User: How does a binder grip a site where greasy side chains sit among positive charges? The target is a DUF2218 domain-containing protein from Roseobacteraceae, and the binder is a 93-residue minibinder.
Target sequence: MQLHSTFSTQRGGRYLSALCHHFGRKVEAWCDADTGWVTFPFGRCDLKQDVSGLRLVISATSQADLDRVVQVVTSHLERFAFLEHPELEWNHPAETSPSAMSEPTPHH
Starting binder: NELLRLRREVLREQRRFLRKLRRGEVTIEDIEQELDVMDEAAGIVGETYREQLRRGGGMSRRELRRFYRNFKRNMRRYNRHLRRVLRRMKRAQ

Backbone model:
């Protein structure tokens, strides 16, 4: 089960590093300048940044765990990026192909 | 002016967090995260400060340096206060 979100910003690399470094004190995490990941006991977040912003892909094996990853990642990004007022919308991929599809409009 | 906007936002966040701290509504983890949040904010303000020094803008170089010195002093005072609270809370555990 996956959800995707994009935050438009010129500071995607800063937030990528901040998220991975912060979570990496408690769980397994890694990043370089453009990509990163965080592995929680209940799911995973993959991150990628470029000049247009920060893309996040979260995954978990249950809806309850997916909701937990959404809450944790959203709350932390909102605090790190409070100077830019992020408004994250999490989108389900087209239902039968979890990672390869174009995103529908937010909120399904 | 972008630096003035950034300072206003940082001060607002500091007041928000101090209000929660006075109410006893924060955990050790909340304080640790707030310190990390302030590190990121300081980075952004520093980047903006250096860009305005290069390009010029509304503030003179002297005004920019005074602004940034005062911003750093405020940040150091805030962070020192939070670290003191953090030490007390860790000892009480």
């Amino acid at each position: 089960m996956q959800l995707h979100s994009t935050f438009s910003t010129q500071r995607g690399g800063r937030y990528l590093s901040a998220l991975c470094h912060h979570f990496g004190r408690k769980v397994e995490a890694w990043c370089d300048a453009d990509t990163g990941w965080v592995t929680f006991p209940f799911g995973r977040c993959d991150l990628k940044q470029d000049v247009s912003g920060l893309r996040l892909v979260i995954s978990a094996t249950s809806q309850a765990d997916l909701d937990r990853v959404v809450q944790v990642v959203t709350s932390h990004l909102e605090r790190f990026a409070f100077l830019e007022h992020p408004e994250l919308e999490w989108n389900h991929p087209a239902e039968t192909s979890p990672s390869a599809m174009s995103e529908p409009t937010p909120h399904h | 002016n972008e630096l003035l906007r950034l300072r206003r936002e940082v001060l607002r966040e500091q007041r928000r967090f101090l209000r929660k701290l006075r109410r006893g509504e924060v955990t050790i983890e909340d304080i640790e995260q707030e310190l990390d949040v302030m590190d990121e904010a300081a980075g952004i303000v520093g980047e903006t400060y250096r860009e305005q020094l290069r390009r010029g803008g509304g503030m003179s170089r002297r005004e920019l340096r005074r602004f940034y010195r005062n911003f750093k002093r405020n940040m150091r005072r805030y962070n020192r206060h939070l670290r003191r609270v953090l030490r007390r809370m860790k000892r009480a555990q």

Expert: It has to cover nonpolar surface without stranding the neighboring charges. The target presents Phe80, Phe82 and Leu83, along with Arg11, Arg14, Arg25, Lys26 and Arg79. The binder meets them mostly with its second helix, helped by its first. All structures and binding outcomes here are computed, not measured.

User: The starting binder is the baseline. What does a round with lysine in place of its Glu29 do?

Expert: The modelled interaction stays about the same. A salt bridge from the second helix to the target's Lys26 gives way to neighboring positive charges, while the binder's Glu13 gains a bridge to the target's Arg79, which may compensate. The baseline stays.

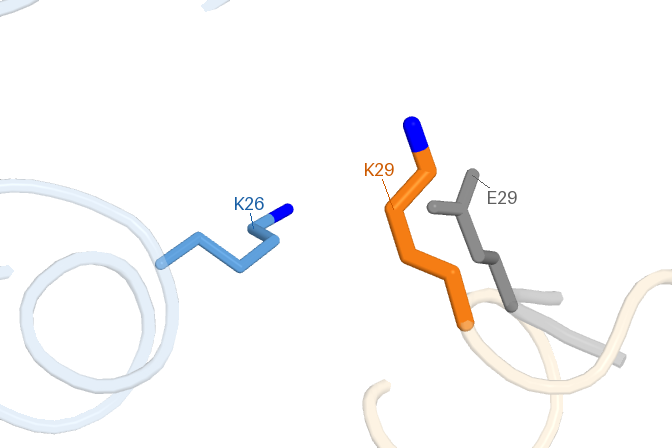
Lysine in place of Glu29 beside the target's Lys26, with the old side chain gray, the new one orange and target residues blue. Each close-up shows one of several predicted models, with close polar atoms joined by dashes; the text follows the consensus of the predictions, so the two can differ.

User: And glutamine in place of Glu29?

Expert: No real change in binding is predicted, so it is not kept. Neutral glutamine rests against the target's Lys26, and the bridge from the binder's Glu13 appears again. The charge at 29 seems dispensable.

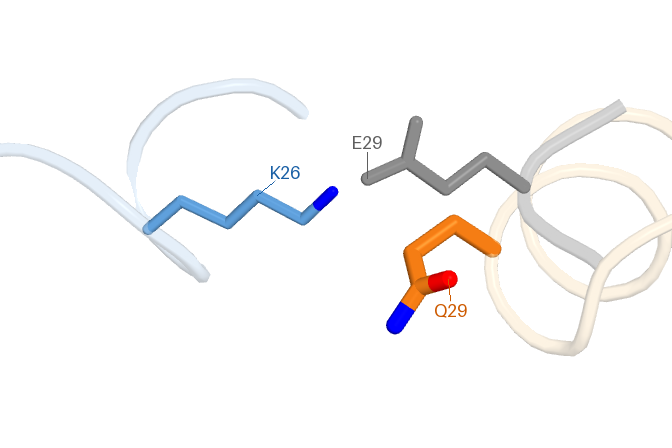
Glutamine in place of Glu29, beside the target's Lys26.

User: What about arginine in place of Glu9, asparagine in place of Ala41 and lysine in place of Glu47?

Expert: That is expected to be a much weaker binder, and it is dropped. Arg9, on the first helix, and Asn41, on the second, hydrogen-bond to the target's backbone at Leu83 and Phe80 respectively, but Lys47 loses the salt bridge to the target's Arg14. Placing polar asparagine against the target's Phe82 and Leu83 may be costly, though no edit is isolated.

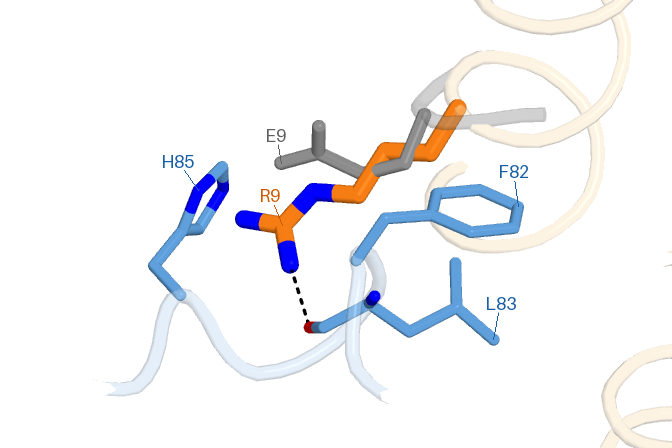
Arginine in place of Glu9, with the target's Phe82, Leu83 and His85.

User: Tyrosine in place of Glu47?

Expert: The modelled interaction gets stronger, making this the new baseline. Tyr47 gives up the bridge to the target's Arg14 and finds no lasting partner. Elsewhere some contacts go and others appear, including the binder's Val10 against the target's Leu83. The contacts don't clearly explain the gain.

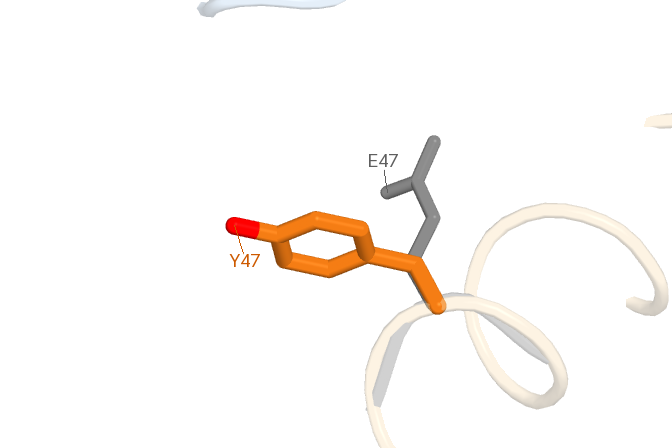
Tyrosine in place of Glu47, with the old binder laid onto the new pose and no target residue near enough to draw.

User: Next, methionine in place of Leu6, aspartate in place of Glu29 and valine in place of Ile44?

Expert: Together they are expected to help, and all enter the baseline. Met6, on the first helix, lies against the target's Leu83 as leucine did. Asp29 restores a salt bridge to the target's Lys26, and the smaller Val44 keeps isoleucine's contacts with the target's Arg11, Leu83 and Glu84. This round alone cannot assign the credit.

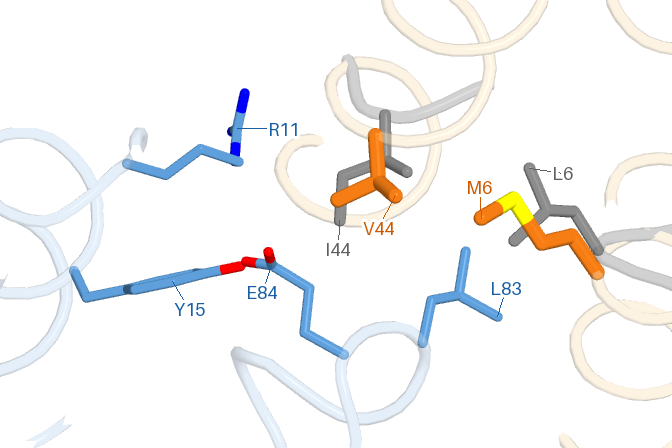
Valine in place of Ile44 and methionine in place of Leu6, with the target's Arg11, Tyr15, Leu83 and Glu84.

User: Glutamine in place of Glu34?

Expert: Predicted binding is essentially unchanged, as is the baseline. The salt bridge to the target's Arg79 becomes a hydrogen bond, which apparently serves about as well.

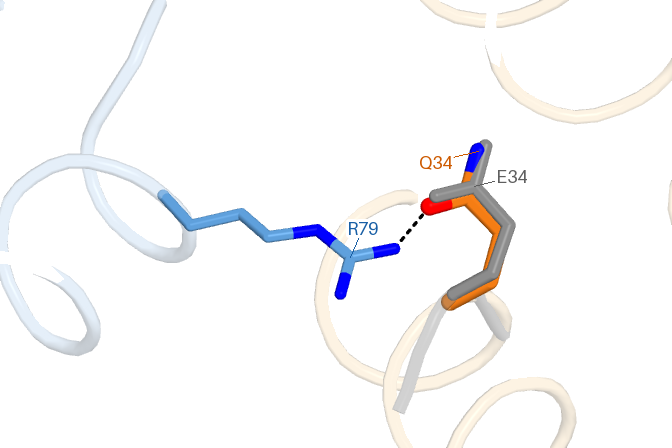
Glutamine in place of Glu34, beside the target's Arg79.

User: How does phenylalanine in place of Glu40 fare?

Expert: It is expected to hurt badly and is discarded. From the second helix, Glu40 forms salt bridges with the target's Arg11 and Arg14 while touching its Tyr15 and Phe80. The ring still meets both arginines and Tyr15, but loses Phe80 and cannot balance any charge. This spot probably needs the carboxylate.

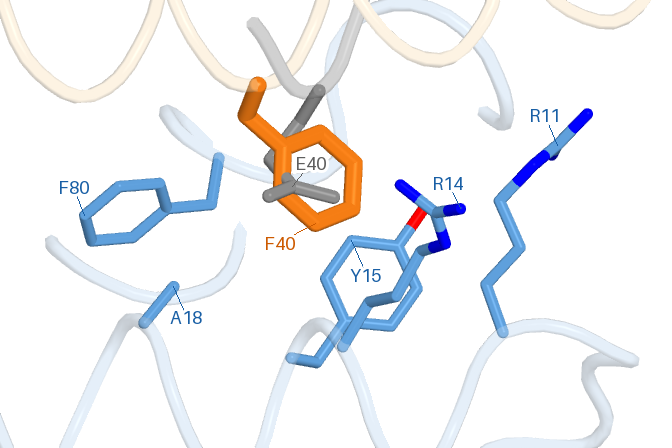
Phenylalanine in place of Glu40, among the target's Arg11, Arg14, Tyr15, Ala18 and Phe80.

User: And glutamate in place of Asp29?

Expert: The modelled interaction holds level, so aspartate stays. Either acid reaches the target's Lys26, which suggests that the earlier gain owed little to shortening this side chain.

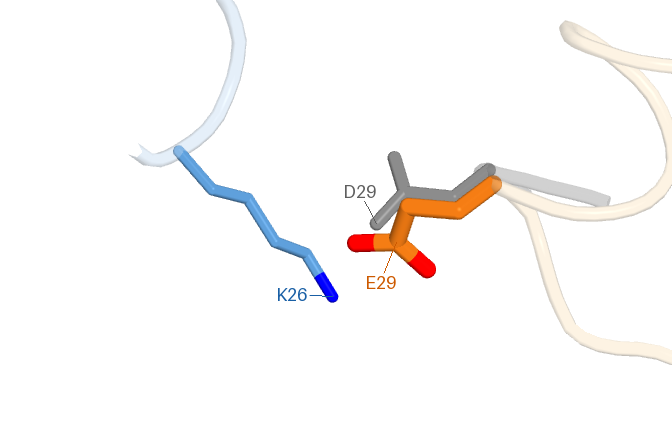
Glutamate in place of Asp29, beside the target's Lys26.

User: Arginine in place of Ala41, with tyrosine in place of Val44?

Expert: The modelled interaction gets far weaker, and neither is kept. Arg41 hydrogen-bonds to the backbone of the target's Arg79 but brings like charges together, while Tyr44 keeps valine's partners. The binder's Val10 and Val37 both lose the target's Phe82, so the added bulk may pry the surfaces apart.

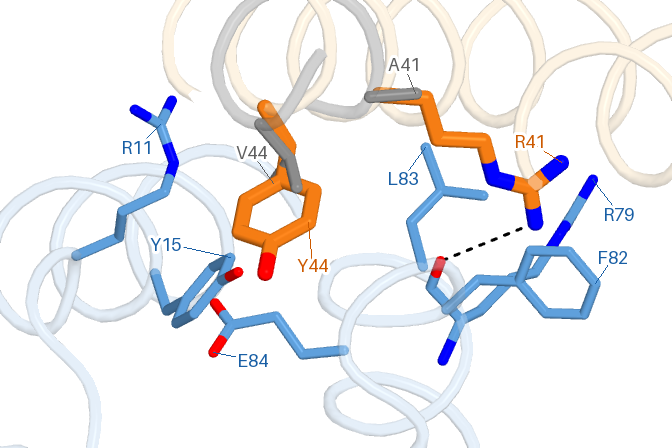
Tyrosine in place of Val44 and arginine in place of Ala41, with the target's Arg11, Tyr15, Arg79, Phe82, Leu83 and Glu84.

User: What about isoleucine in place of Val44 by itself?

Expert: This is expected to be a weaker binder, so valine remains. Isoleucine keeps the target's Arg11 and Leu83 but loses Glu84, although it reached that residue in an earlier baseline. The smaller side chain seems to fit better and probably contributed when it first came in.

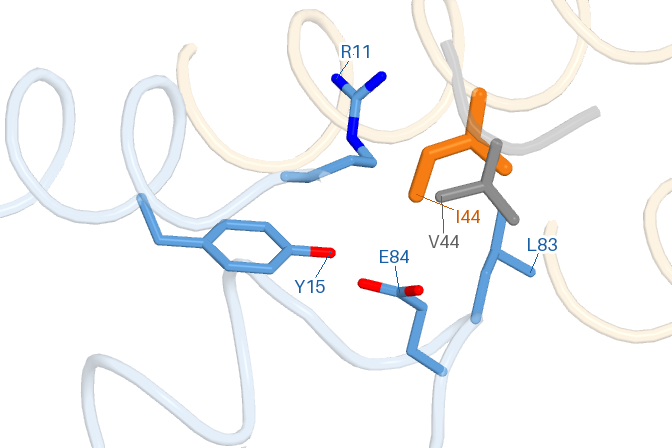
Isoleucine in place of Val44, with the target's Arg11, Tyr15, Leu83 and Glu84.

User: Methionine in place of Glu34?

Expert: The edit is expected neither to help nor to hurt, and the baseline stands. Methionine only grazes the target's Arg79, and the binder's Glu13 also loses its bridge to that arginine. These charge pairs seem to contribute little.

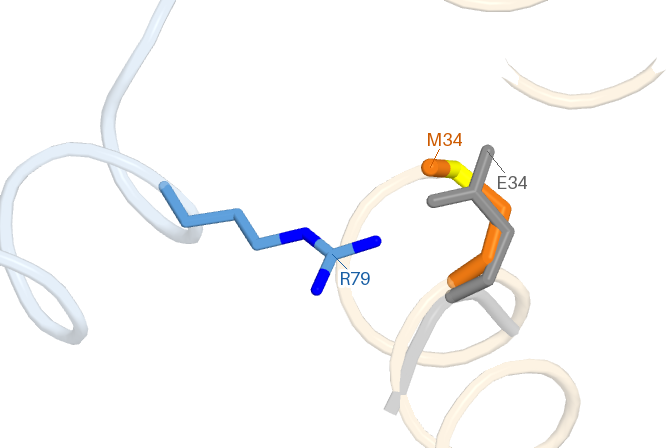
Methionine in place of Glu34, near the target's Arg79.

User: Proline in place of Glu13, plus methionine in place of Val37?

Expert: Much weaker binding is predicted, so both are dropped. Pro13 loses the bridge to the target's Arg79, hardly reaches its Phe82 and may distort the first helix, since proline lacks a backbone hydrogen-bond donor. Val37 sits against the target's Arg79, Phe80 and Phe82, whereas methionine misses Phe80. Either edit could be responsible.

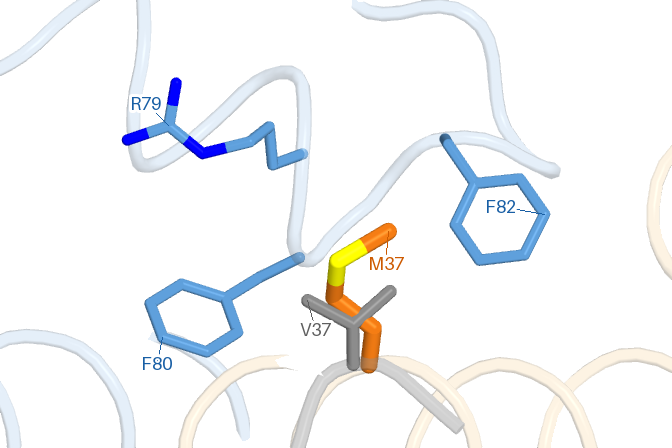
Methionine in place of Val37, with the target's Arg79, Phe80 and Phe82.

User: Arginine in place of Glu9, with glycine in place of Ala41?

Expert: The pair is expected to hurt and is left behind. Arg9 trades a hydrogen bond with the target's His85 for one to its Phe82 backbone. Without alanine's methyl group, Gly41 scarcely meets the target's Phe82 and Leu83. Lost nonpolar contact and a looser helix are plausible causes, but arginine may share the blame.

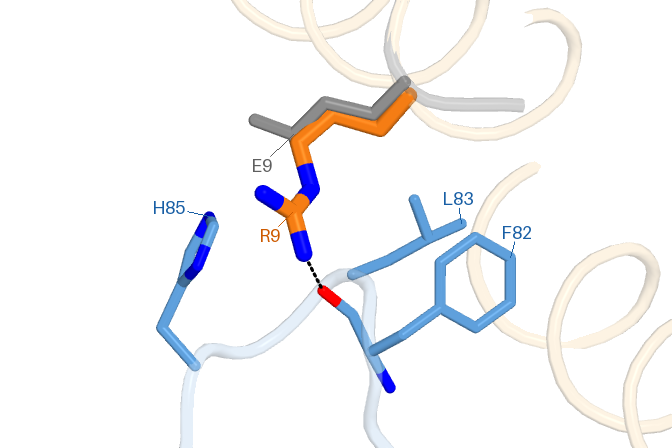
Arginine in place of Glu9, next to the target's Phe82, Leu83 and His85.

User: Leucine in place of Glu9, with methionine in place of Val37?

Expert: The modelled interaction becomes much weaker, and the baseline is retained. Leu9 keeps the target's Leu83 but cannot hydrogen-bond to its His85. Met37 again misses the target's Phe80, and the binder's Glu13 and Glu34 lose their bridges to the target's Arg79. The repetition casts suspicion on methionine, though it never appears alone at 37.

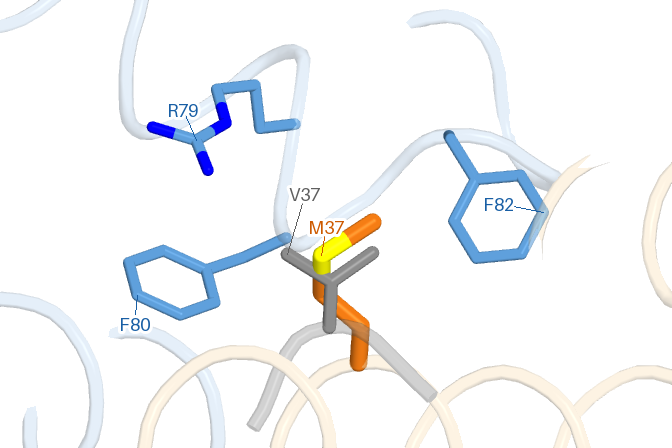
Methionine in place of Val37, facing the target's Arg79, Phe80 and Phe82.

User: Alanine in place of Arg5, and tyrosine in place of Asp36?

Expert: These are expected to hurt a great deal, and neither carries forward. Ala5 gives up only faint contacts with the target's Leu83 and His85. Tyr36 hydrogen-bonds to the target's His21 but sacrifices the salt bridge to its Arg25, and the binder's Glu40 slips off the target's Phe80. Losing the acid is the likelier cause, though that is untested alone.

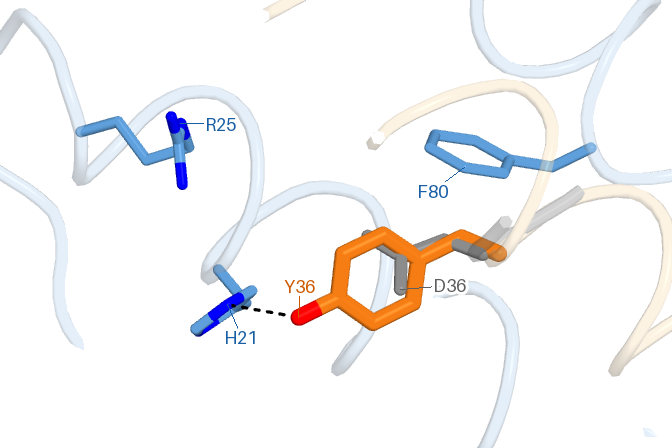
Tyrosine in place of Asp36, with the target's His21, Arg25 and Phe80.

User: Tyrosine in place of Gln33, and aspartate in place of Tyr47?

Expert: This is expected to be a stronger binder, and it becomes the baseline. Tyr33 gives up glutamine's hydrogen bond to the target's Arg79, but its broad ring keeps contact with the target's His22 and Arg79 and extends to His76 and Phe80. Asp47 forms a salt bridge with the target's Arg11, where tyrosine had no steady partner. Either or both could supply the gain.

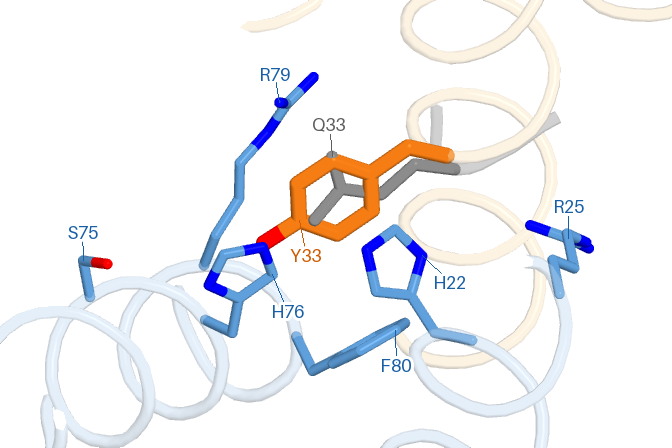
Tyrosine in place of Gln33, among the target's His22, Arg25, Ser75, His76, Arg79 and Phe80.

User: Tryptophan in place of Arg16, with isoleucine in place of Val37?

Expert: The modelled interaction gets weaker, so the baseline holds. Trp16, on the first helix, rests against the target's Arg79 and removes a like-charge pairing, while Ile37 keeps all of valine's partners. The contacts don't explain the loss, although crowding at 37 would fit the methionine results.

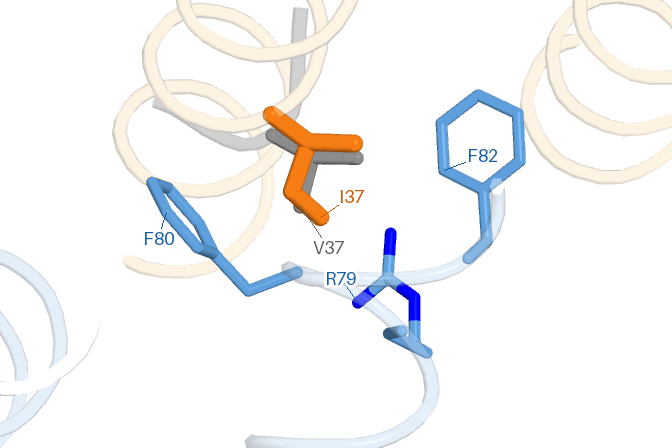
Isoleucine in place of Val37, with the target's Arg79, Phe80 and Phe82.

User: Which design comes out best, and what does this target want?

Expert: The best carries Met6, Asp29, Tyr33, Val44 and Asp47. It is expected to be a much stronger binder than the start, and its interface is predicted with confidence.
Final binder: NELLRMRREVLREQRRFLRKLRRGEVTIDDIEYELDVMDEAAGVVGDTYREQLRRGGGMSRRELRRFYRNFKRNMRRYNRHLRRVLRRMKRAQ

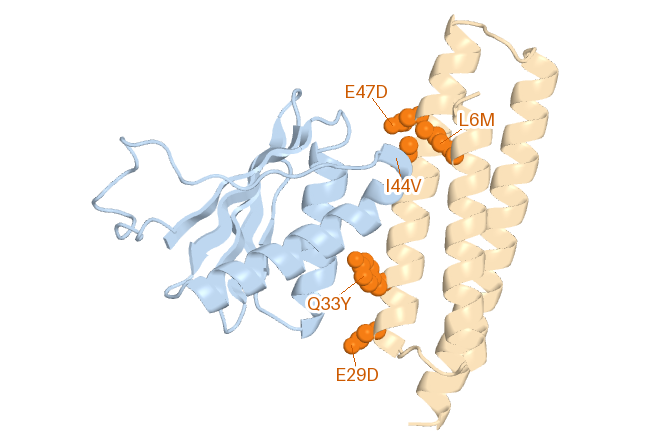
The whole final complex, with the target pale blue, the binder pale orange and side chains that differ from the start as orange spheres.

The predictions favor compact nonpolar side chains along the binder's second helix: Val37 and Ala41 over the target's Phe80, Phe82 and Leu83 patch, and Val44 at its edge. The first helix adds cover with Met6 and Val10, while Glu9 reaches the target's His85.

Around that core, they favor an acid at 40 for the target's Arg11 and Arg14, and probably one at 36 for its Arg25. Tyr33 against the target's histidines and Phe80, and Asp47 beside its Arg11, are favored as a pair. Positions 29 and 34 tolerate losing their charge.

The predictions disfavor an aromatic ring at 40 and extra bulk at 44. From combined edits only, they also argue against larger residues at 37, replacing Ala41 or Glu9, tyrosine at 36 and proline at 13.